A tyrosine stands out from a loop of the target, a DUF1995 domain-containing protein from Cyanobacteriota, with an arginine beside it. A helical minibinder of 90 residues is modelled against this loop and the neighbouring surface. All structures and binding outcomes here are computed, and none has been measured.

Target: MSLPVPSTIDEAITEAIAATQRALNDGYRRIQVELAVPEIALQAQAIALEFSQLFADQGLGLRIIFPDTGAAALAKRDWGEVPFQIGDLGSRYTPIDRKITESDQVFLVVSPSAVEVQSVEKLCELAGDRPVVLLIPQLEDLSIVGIGYAARQLRQRFLSTLFSAYYFRPLDEAVVLRSHPSQWQVLLEKGEDYELLTELPEKPVGEALERLLMEGTNPQQLGSESTSPSPKRGGIMANLNRFLKALSQ

Starting binder: MSFEEAFDEYLELAGEKFEKMMEEAKEKGASDEAVEDAFEQIEKMRLRFELIMNQYGNVTGENYEVLDKVFDLARESLEAFIEQFREENE

The two are predicted to dock like this:
């Protein structure tokens, strides 16, 4: 059964909250919510506030953690009094273990990036069985040119332990969508609606995704060679960078 | 001057003002750790906003609305940080 495609950020967040609750009920404790949408970083504070409703019964046992002290200070200013704790991921001089307490029961980490990835990993270790939910994480440097041992180690050691409860990535005339417990769905835009192309046990990316999209739009050529194979566009961030770079010229 | 160049210039000027504020804080007894932490937080904010800028691209003239929003967010984050730091060290 195909997942409904959100038409607004609010619709996506509502479903992401439900998917996260289902993942928590199934015992997952390191959860990520992925919204691969342009400009999403500009809405991270608002998304975090809306997402906090999932943990309203925790009160001060909820800690919403921003990437740095500036983002945390801004949220404190903008939100005023709130029924939860606000913190940040710390620094080399005040590491994350000094930023959390034994009374914390659940952690909601807002838009962490590759800059903070080591602190996020440490937080997940310190949390133990306490849930950690990463909202809109971008834990790998999208501008990294070299592929090395350290990057593979990070993926195997840490990133592979993160459970994707929700994923939304709009593309040209297609969407990649996941809402736990459904598998990963590739949906094709058909007029004003979407049609399920396929379901997969793993996130479709790169060449595999491009092949699926080509076969879905031109099925009569199944098994024949393409005379002009589509260049790989890579992931969402590569597409965003290329688009914005073209505009700046 | 492009919008990107104006944004970079703002960050440089804010950095100079921040350095003066840190010197004054040391004179008032702030620890070396507190000052070093403040510098690290500023650097993290700068890197994060550079990553956001790269996501939306470096646009000149055609995407001012996105760049204005990124600039406003960076400015408000820095201002909130400075206000909080001043209150904690006064």
């Amino acid at each position: 059964m195909s997942l409904p495609v959100p038409s607004t950020i609010d619709e996506a967040i509502t479903e992401a909250i439900a998917a996260t609750q289902r993942a928590l009920n199934d015992g997952y404790r390191r959860i990520q919510v992925e919204l691969a949408v342009p400009e999403i970083a500009l809405q991270a504070q608002a998304i975090a506030l809306e997402f906090s409703q999932l943990f309203a019964d925790q009160g001060l046992g909820l800690r919403i953690i921003f990437p740095d002290t500036g983002a945390a200070a801004l949220a404190k200013r903008d939100w005023g009094e709130v029924p939860f704790q606000i913190g940040d991921l710390g620094s080399r001089y005040t590491p994350i273990d000094r930023k959390i307490t034994e009374s914390d029961q659940v952690f909601l980490v807002v838009s962490p990036s590759a800059v903070e990835v080591q602190s996020v990993e440490k937080l997940c270790e310190l949390a133990g069985d306490r849930p950690v939910v990463l909202l809109i994480p971008q834990l790998e440097d999208l501008s990294i040119v070299g592929i090395g041992y350290a990057a593979r180690q990070l993926r195997q050691r840490f990133l592979s332990t993160l459970f994707s409860a929700y994923y939304f990535r709009p593309l040209d005339e297609a969407v990649v969508l996941r809402s736990h417990p459904s598998q990963w769905q590739v949906l094709l835009e058909k007029g004003e609606d979407y049609e399920l192309l396929t379901e997969l046990p793993e996130k479709p990316v790169g060449e595999a995704l491009e092949r699926l999209l080509m076969e879905g739009t031109n099925p009569q050529q199944l098994g024949s060679e393409s005379t002009s194979p589509s260049p790989k566009r890579g992931g969402i961030m590569a597409n965003l960078n290329r688009f914005l770079k073209a505009l700046s010229q | 001057m492009s919008f990107e160049e104006a944004f970079d210039e703002y960050l440089e000027l804010a950095g100079e003002k921040f350095e003066k504020m840190m010197e004054e804080a040391k004179e008032k007894g702030a620890s070396d750790e507190a000052v070093e932490d403040a510098f690290e937080q500023i650097e993290k904010m700068r890197l994060r906003f550079e990553l956001i800028m790269n996501q939306y691209g470096n646009v000149t003239g055609e995407n001012y609305e996105v760049l204005d929003k990124v600039f406003d967010l960076a400015r408000e984050s820095l201002e909130a940080f400075i206000e909080q730091f001043r209150e904690e060290n006064e």

Each round mutates the parent sequence, the best binder so far. Mutated residues belong to the binder, and the residues they touch belong to the target.

## Round 1

Could E to Y at positions 36 and 76 and Q to Y at position 84 boost affinity? E36 touches Y93, E76 touches L74 and forms a salt bridge with R77, and Q84 touches A73.

Result: No, predicted binding stays level, and the parent stays. The tyrosines meet Y93, L74 and T69 respectively. Their broad rings may offset the lost salt bridge.

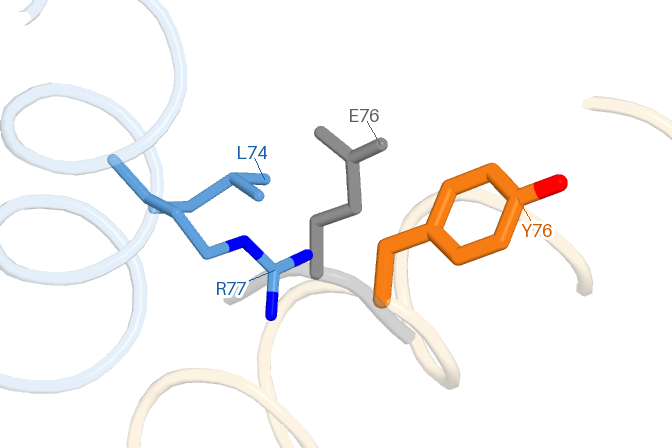
E to Y at position 76 near target L74 and R77, with the old side chain gray, the new one orange and target residues blue. These views use one predicted model apiece and draw its polar contacts as dashes; a bond that most other predictions lack is treated as absent in the text.

## Round 2

Do Q to A at position 41, K to F at 44, L to F at 51 and I to N at 52 loosen the hold? Q41 hydrogen-bonds to T69, and K44 to the backbone of P67 and G90. L51 grazes S113, V115 and D141, while I52 touches A41.

Result: No, the modelled hold is unaffected. The hydrogen bonds disappear, but F44 meets S91, F51 meets S113, Q138 and D141, and binder R48 pairs with E116, perhaps compensating.

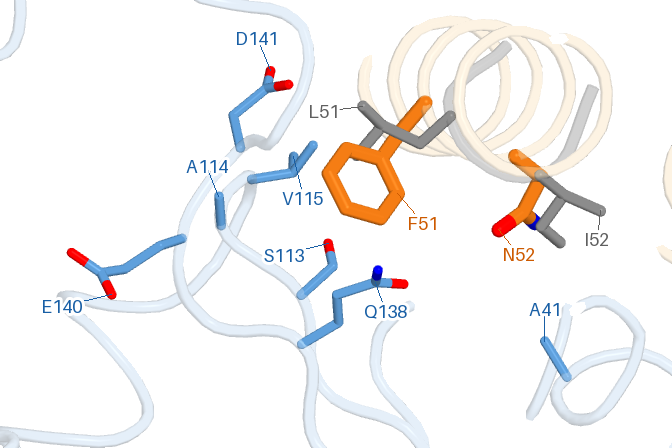
L to F at position 51 and I to N at 52, near target A41, S113, Q138 and D141.

## Round 3

Say we make E to Y at position 40, Q to Y at 55, G to L at 57 and N to L at 58. E40 lies along S91, R92 and Y93, with a salt bridge and backbone hydrogen bond to R92. Q55 hydrogen-bonds to Q138; the others lack lasting contacts. Gain, loss or no change?

Result: No real change is predicted. Y40 still covers the loop, and Y55 meets Q138 and L142. Aromatic surface apparently can replace polar bonds here.

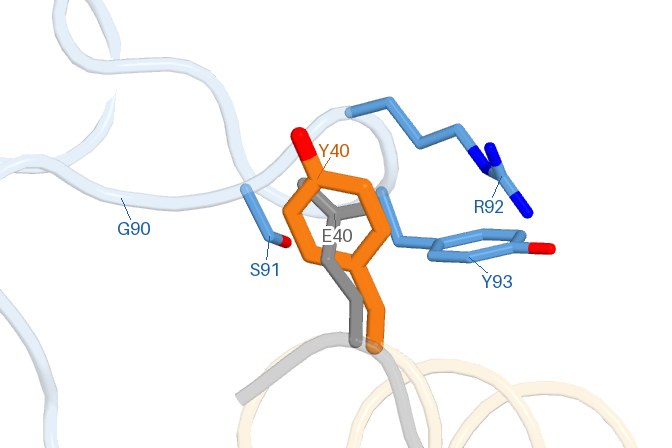
E to Y at position 40, beside target S91, R92 and Y93.

## Round 4

Would E to D at position 40, I to K at 52 and N to D at 54 hurt the grip? E40 holds R92, I52 touches A41, and N54 is unengaged.

Result: Yes, predicted binding weakens greatly. The binder docks differently, with K52 bonding to S111. The shorter D40 hardly reaches the loop, and D54 approaches the like-charged D141; either could contribute.

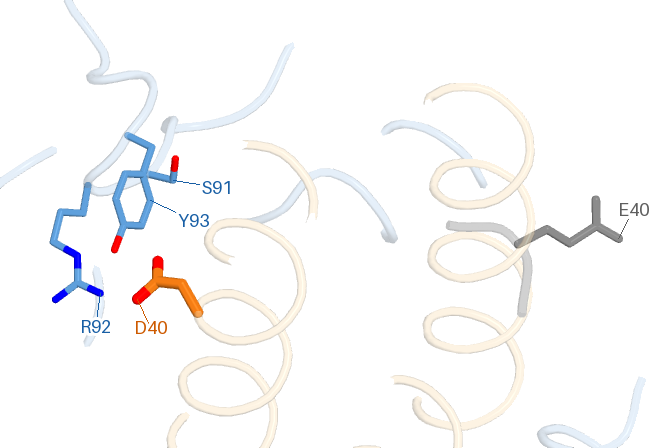
E to D at position 40 near target S91, R92 and Y93, with the old binder laid onto the new pose.

## Round 5

Any penalty from D to Y at position 37, V to M at 59 and A to F at 80? D37 hydrogen-bonds to S91 and T94, V59 has no regular partner, and A80 touches A73 and L74.

Result: Yes, a large predicted penalty. No reliable complex emerges, so explanations are tentative: bulky rings may not fit where small residues sat.

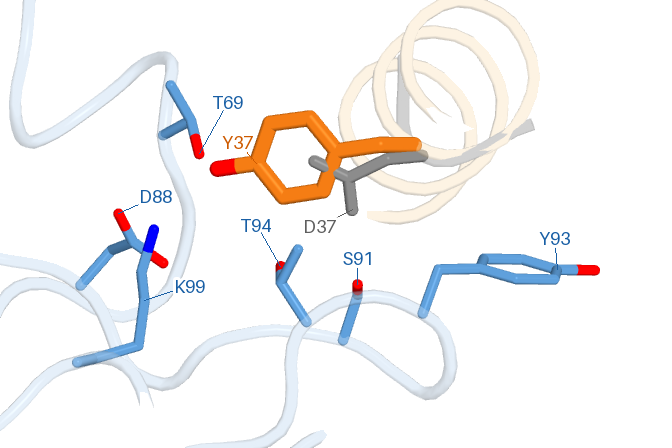
D to Y at position 37 near target S91, Y93 and T94, with the variant laid onto the parent's pose.

## Round 6

Do N to I at position 54, N to Q at 58 and K to H at 69 cost any binding? Only K69 has a contact, with L42.

Result: No cost; computed binding holds. H69 keeps L42 and the others remain unengaged, which probably explains the indifference.

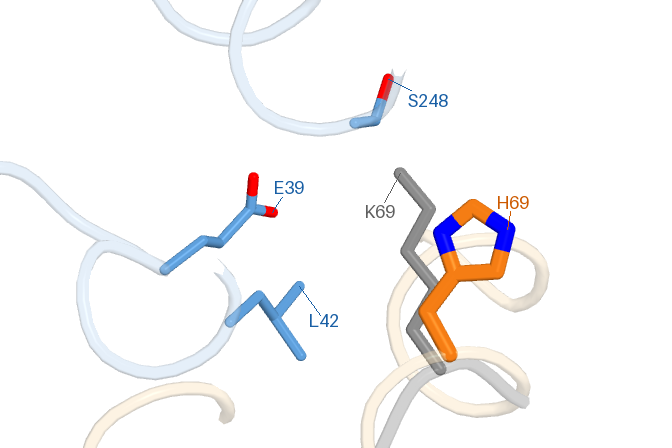
K to H at position 69, near target E39, L42 and S248.

## Round 7

Could E to K at position 36, M to E at 45, Q to R at 55 and E to S at 76 boost affinity? The old residues contact Y93; D68 and G70; Q138; and L74 and R77, respectively.

Result: No, predicted binding stays level. R55 gains a salt bridge to E39, but S76 loses the one to R77 and E45 sits near the negative D68. These effects may cancel.

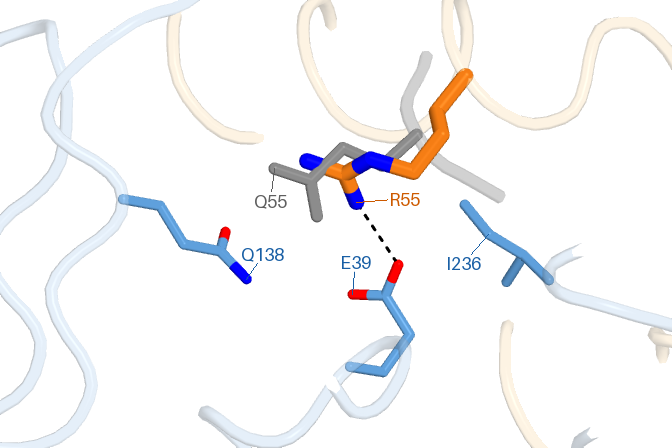
Q to R at position 55 near target E39, Q138 and I236, with the old binder laid onto the new pose.

## Round 8

Do R to H at position 48, N to D at 54 and Y to L at 56 loosen the hold? R48 touches P67 and pairs with D68, and N54 is free. Y56 touches P38, E39 and L42 and bonds to the backbone of E39, I40 and A41.

Result: No, the modelled hold becomes firmer, and this variant becomes the parent sequence. H48 nestles against P67 and V115 and hydrogen-bonds to both D68 and E116. L56 keeps only E39, and D54 touches nothing. Histidine's two ring nitrogens plausibly suit the paired acids, though no variant isolates that mutation.

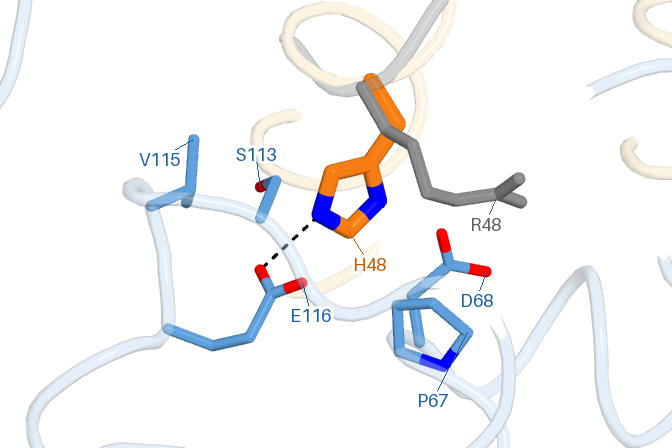
R to H at position 48 near target P67, D68, V115 and E116, with the old binder laid onto the new pose.

## Round 9

Say we make E to A at position 9, E to I at 36, E to K at 40 and E to R at 79. E36 hydrogen-bonds to Y93 and E40 to the R92 backbone; the others are unengaged. Gain, loss or no change?

Result: A large predicted loss, with no dependable docking. Repulsion between K40 and target R92 is one possible cause.

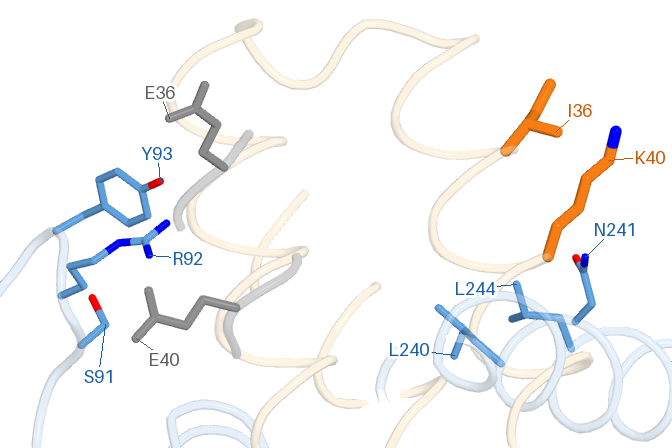
E to K at position 40 and E to I at 36 near target R92 and Y93, with the variant laid onto the parent's pose.

## Round 10

Would Q to N at position 41, K to D at 44, M to K at 45 and L to T at 78 hurt the grip? Q41 bonds to T69 and G90, K44 to P67 and G90, and M45 touches D68 and G70. L78 is free.

Result: Yes, predicted binding weakens sharply. N41 and D44 lose the backbone bonds. K45 pairs with D68, but binder H48 lets go of it. Round 2 tolerates changes at 41 and 44, so D44's charge or competition for D68 may matter more.

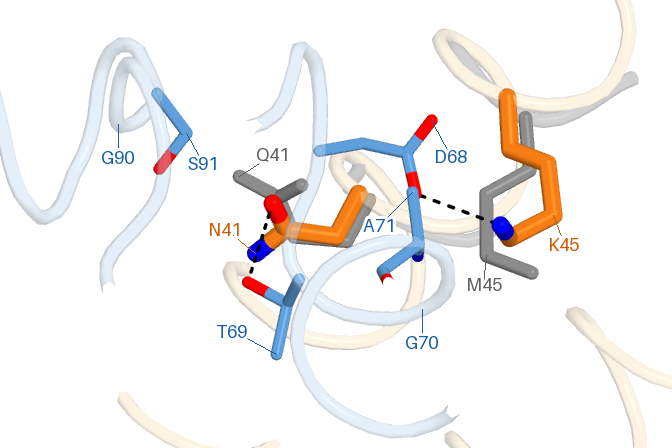
Q to N at position 41 and M to K at 45 near target D68, T69 and G90, with the old binder laid onto the new pose.

## Round 11

Any penalty from E to D at position 19, E to R at 36, Q to R at 55 and R to K at 75? E36 bonds to Y93 and Q55 to Q138; the others lack contacts.

Result: None predicted, and no bonus either. R36 still touches Y93 and R55 still bonds to Q138, suggesting that neither position is particular about charge.

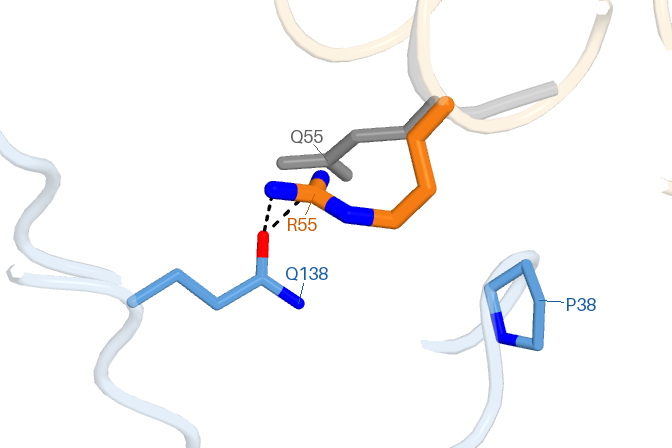
Q to R at position 55 near target P38 and Q138, with the old binder laid onto the new pose.

## Round 12

Do Y to L at position 10, E to R at 12, F to W at 39 and R to Q at 46 cost any binding? None of these residues consistently touches the target.

Result: No cost; computed binding holds. Q46 reaches L244 while binder V70 leaves L42, apparently an even exchange.

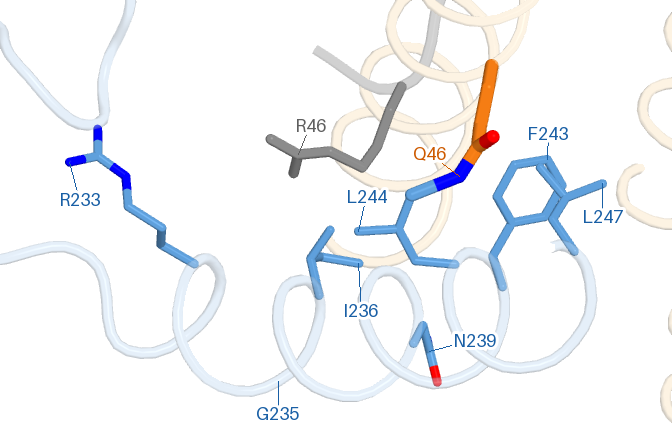
R to Q at position 46, near target F243, L244 and L247.

## Round 13

Could E to K at position 16, F to L at 18, E to N at 43 and L to M at 73 boost affinity? Only L73 reaches the target, brushing L42 and L74.

Result: No, predicted binding stays level. M73 settles against L42 and binder S77 bonds to the G70 backbone, seemingly too little to matter.

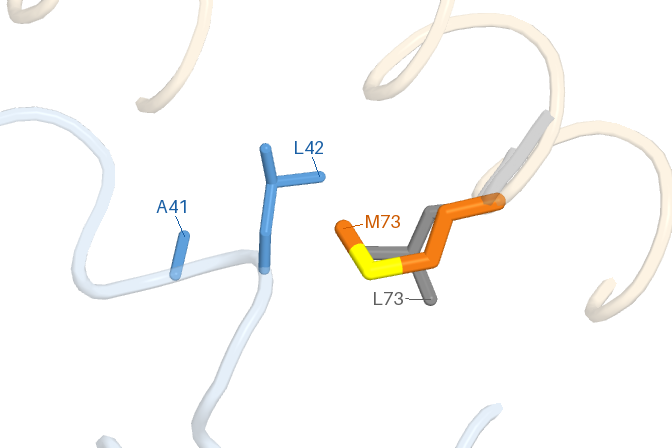
L to M at position 73 near target A41 and L42, with the old binder laid onto the new pose.

## Round 14

Do F to N at position 7, L to Y at 73 and 78, and A to V at 80 loosen the hold? L73 brushes L42 and L74, and A80 touches A73 and L74; the others are unengaged.

Result: No, the modelled hold becomes firmer, and all four mutations enter the parent sequence. Y73 spans L42 and L74, and V80 adds R77, while N7 and Y78 make no lasting contact. Fuller coverage of this hydrophobic patch probably helps, though the credit cannot be divided.

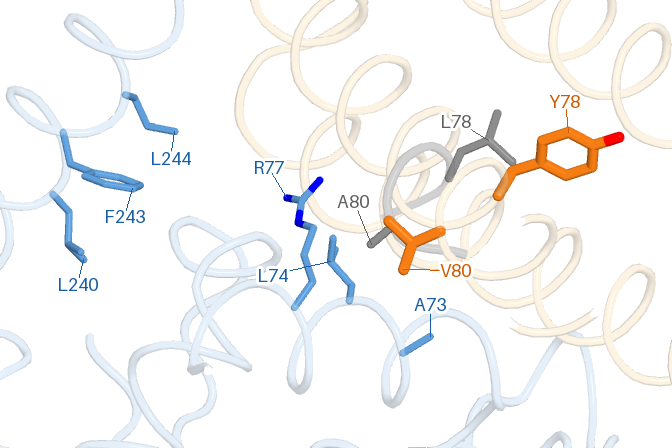
A to V at position 80 and L to Y at 78, with target A73, L74, R77 and L244.

## Round 15

Say we make E to L at position 40, I to V at 52, L to N at 56 and S to L at 77. E40 holds R92, I52 touches L42, L56 touches E39, A41 and L42, and S77 bonds to the G70 backbone. Gain, loss or no change?

Result: A large predicted loss, with no trustworthy complex. The mutations remove polar anchors and trim hydrophobic surface together, so the cause is unresolved.

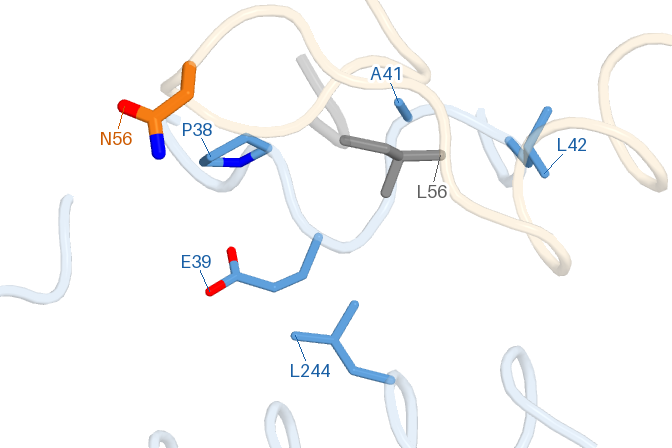
L to N at position 56 near target E39, A41 and L42, with the variant laid onto the parent's pose.

## Round 16

Would E to W at position 33, D to T at 37, V to N at 59 and V to I at 80 hurt the grip? E33 and D37 touch Y93, and D37 bonds to S91. V59 meets P38, E39 and L244; V80 meets A73, L74 and R77.

Result: Yes, predicted binding weakens greatly. W33 adds T94 and I80 keeps its partners, but T37 and N59 only skim the target, making them the likelier causes.

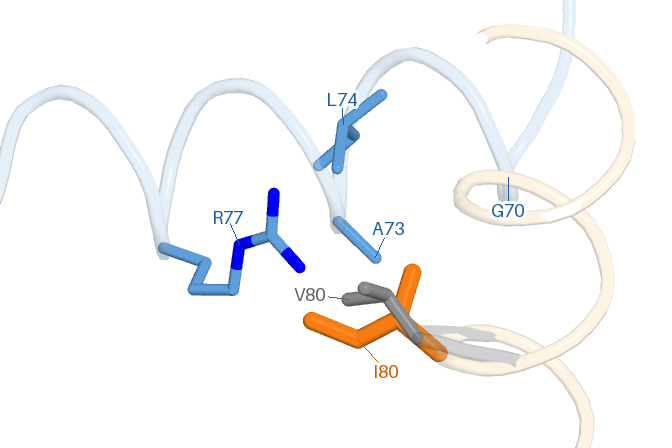
V to I at position 80, near target A73, L74 and R77.

## Round 17

Any penalty from N to R at position 63, E to A at 76, S to V at 77 and F to L at 81? N63 grazes S248, E76 pairs with R77, S77 bonds to G70, and F81 covers T69 and G70.

Result: Yes, a large predicted penalty. V77 touches G70 without a hydrogen bond, the smaller L81 keeps its partners, and binder M45 loses D68 and G70. The salt bridge also goes, but rounds 1 and 7 tolerate that, so suspicion falls more on 77 and 81.

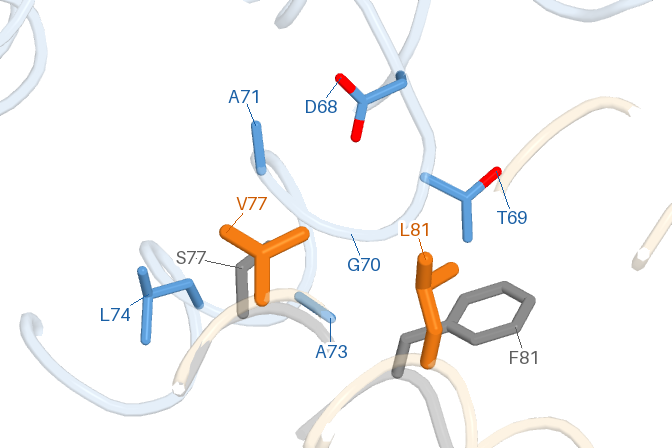
F to L at position 81 and S to V at 77, near target T69, G70 and L74.

## Round 18

Do E to P at position 36, E to D at 40, K to P at 69 and S to F at 77 cost any binding? E36 touches Y93, E40 holds R92, and K69 and S77 bond to the backbones of L247 and G70.

Result: Yes, much of the computed binding is lost. D40 keeps only S91, P69 disengages, and F77 touches G70, A71 and L74 without the hydrogen bond. The prolines may also distort their helices.

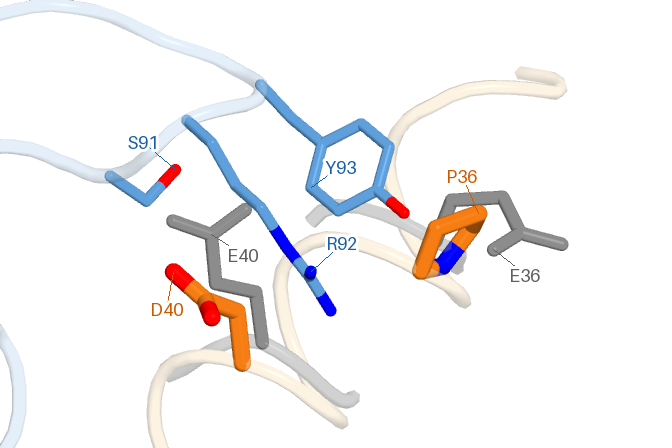
E to D at position 40 and E to P at 36, near target S91, R92 and Y93.

## What the target favors

The best design is the round 14 variant, which also carries the round 8 mutations. It is predicted to bind far better than the start, with a confidently modelled interface.

Final binder: MSFEEANDEYLELAGEKFEKMMEEAKEKGASDEAVEDAFEQIEKMRLHFELIMDQLGNVTGENYEVLDKVFDYARESYEVFIEQFREENE

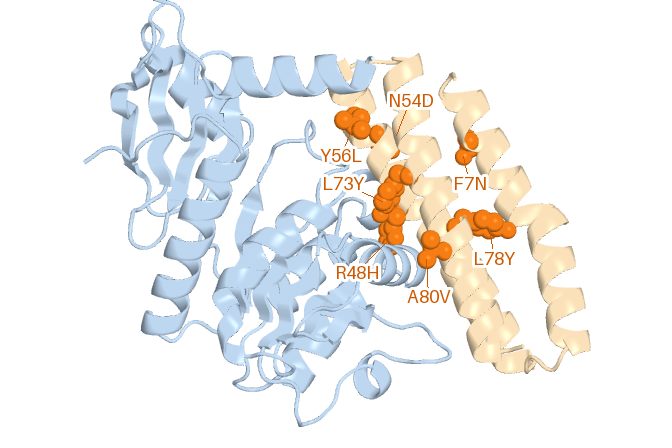
The final complex, with the target pale blue, the binder pale orange and side chains that differ from the start as orange spheres.

The predictions favor polar residues along the binder's second helix: D37 bonding to target S91, E40 reaching R92, Q41 and K44 meeting backbone atoms, and H48 between D68 and E116. Tyrosine is tolerated at 40, and positions 36 and 55 accept varied side chains.

They also favor hydrophobic coverage, with binder I52, L56 and V59 around target P38 to L42, Y73 across L42 and L74, V80 against A73 and L74, and F81 over T69 and G70. Position 77 appears to need a small hydrogen-bond donor facing G70.

Variants fare poorly in the predictions when they replace D37 or V59, put aspartate, lysine or leucine at 40, make 77 hydrophobic, or add prolines to the contacting helices. Since mutations always come in groups, each of these preferences is an inference.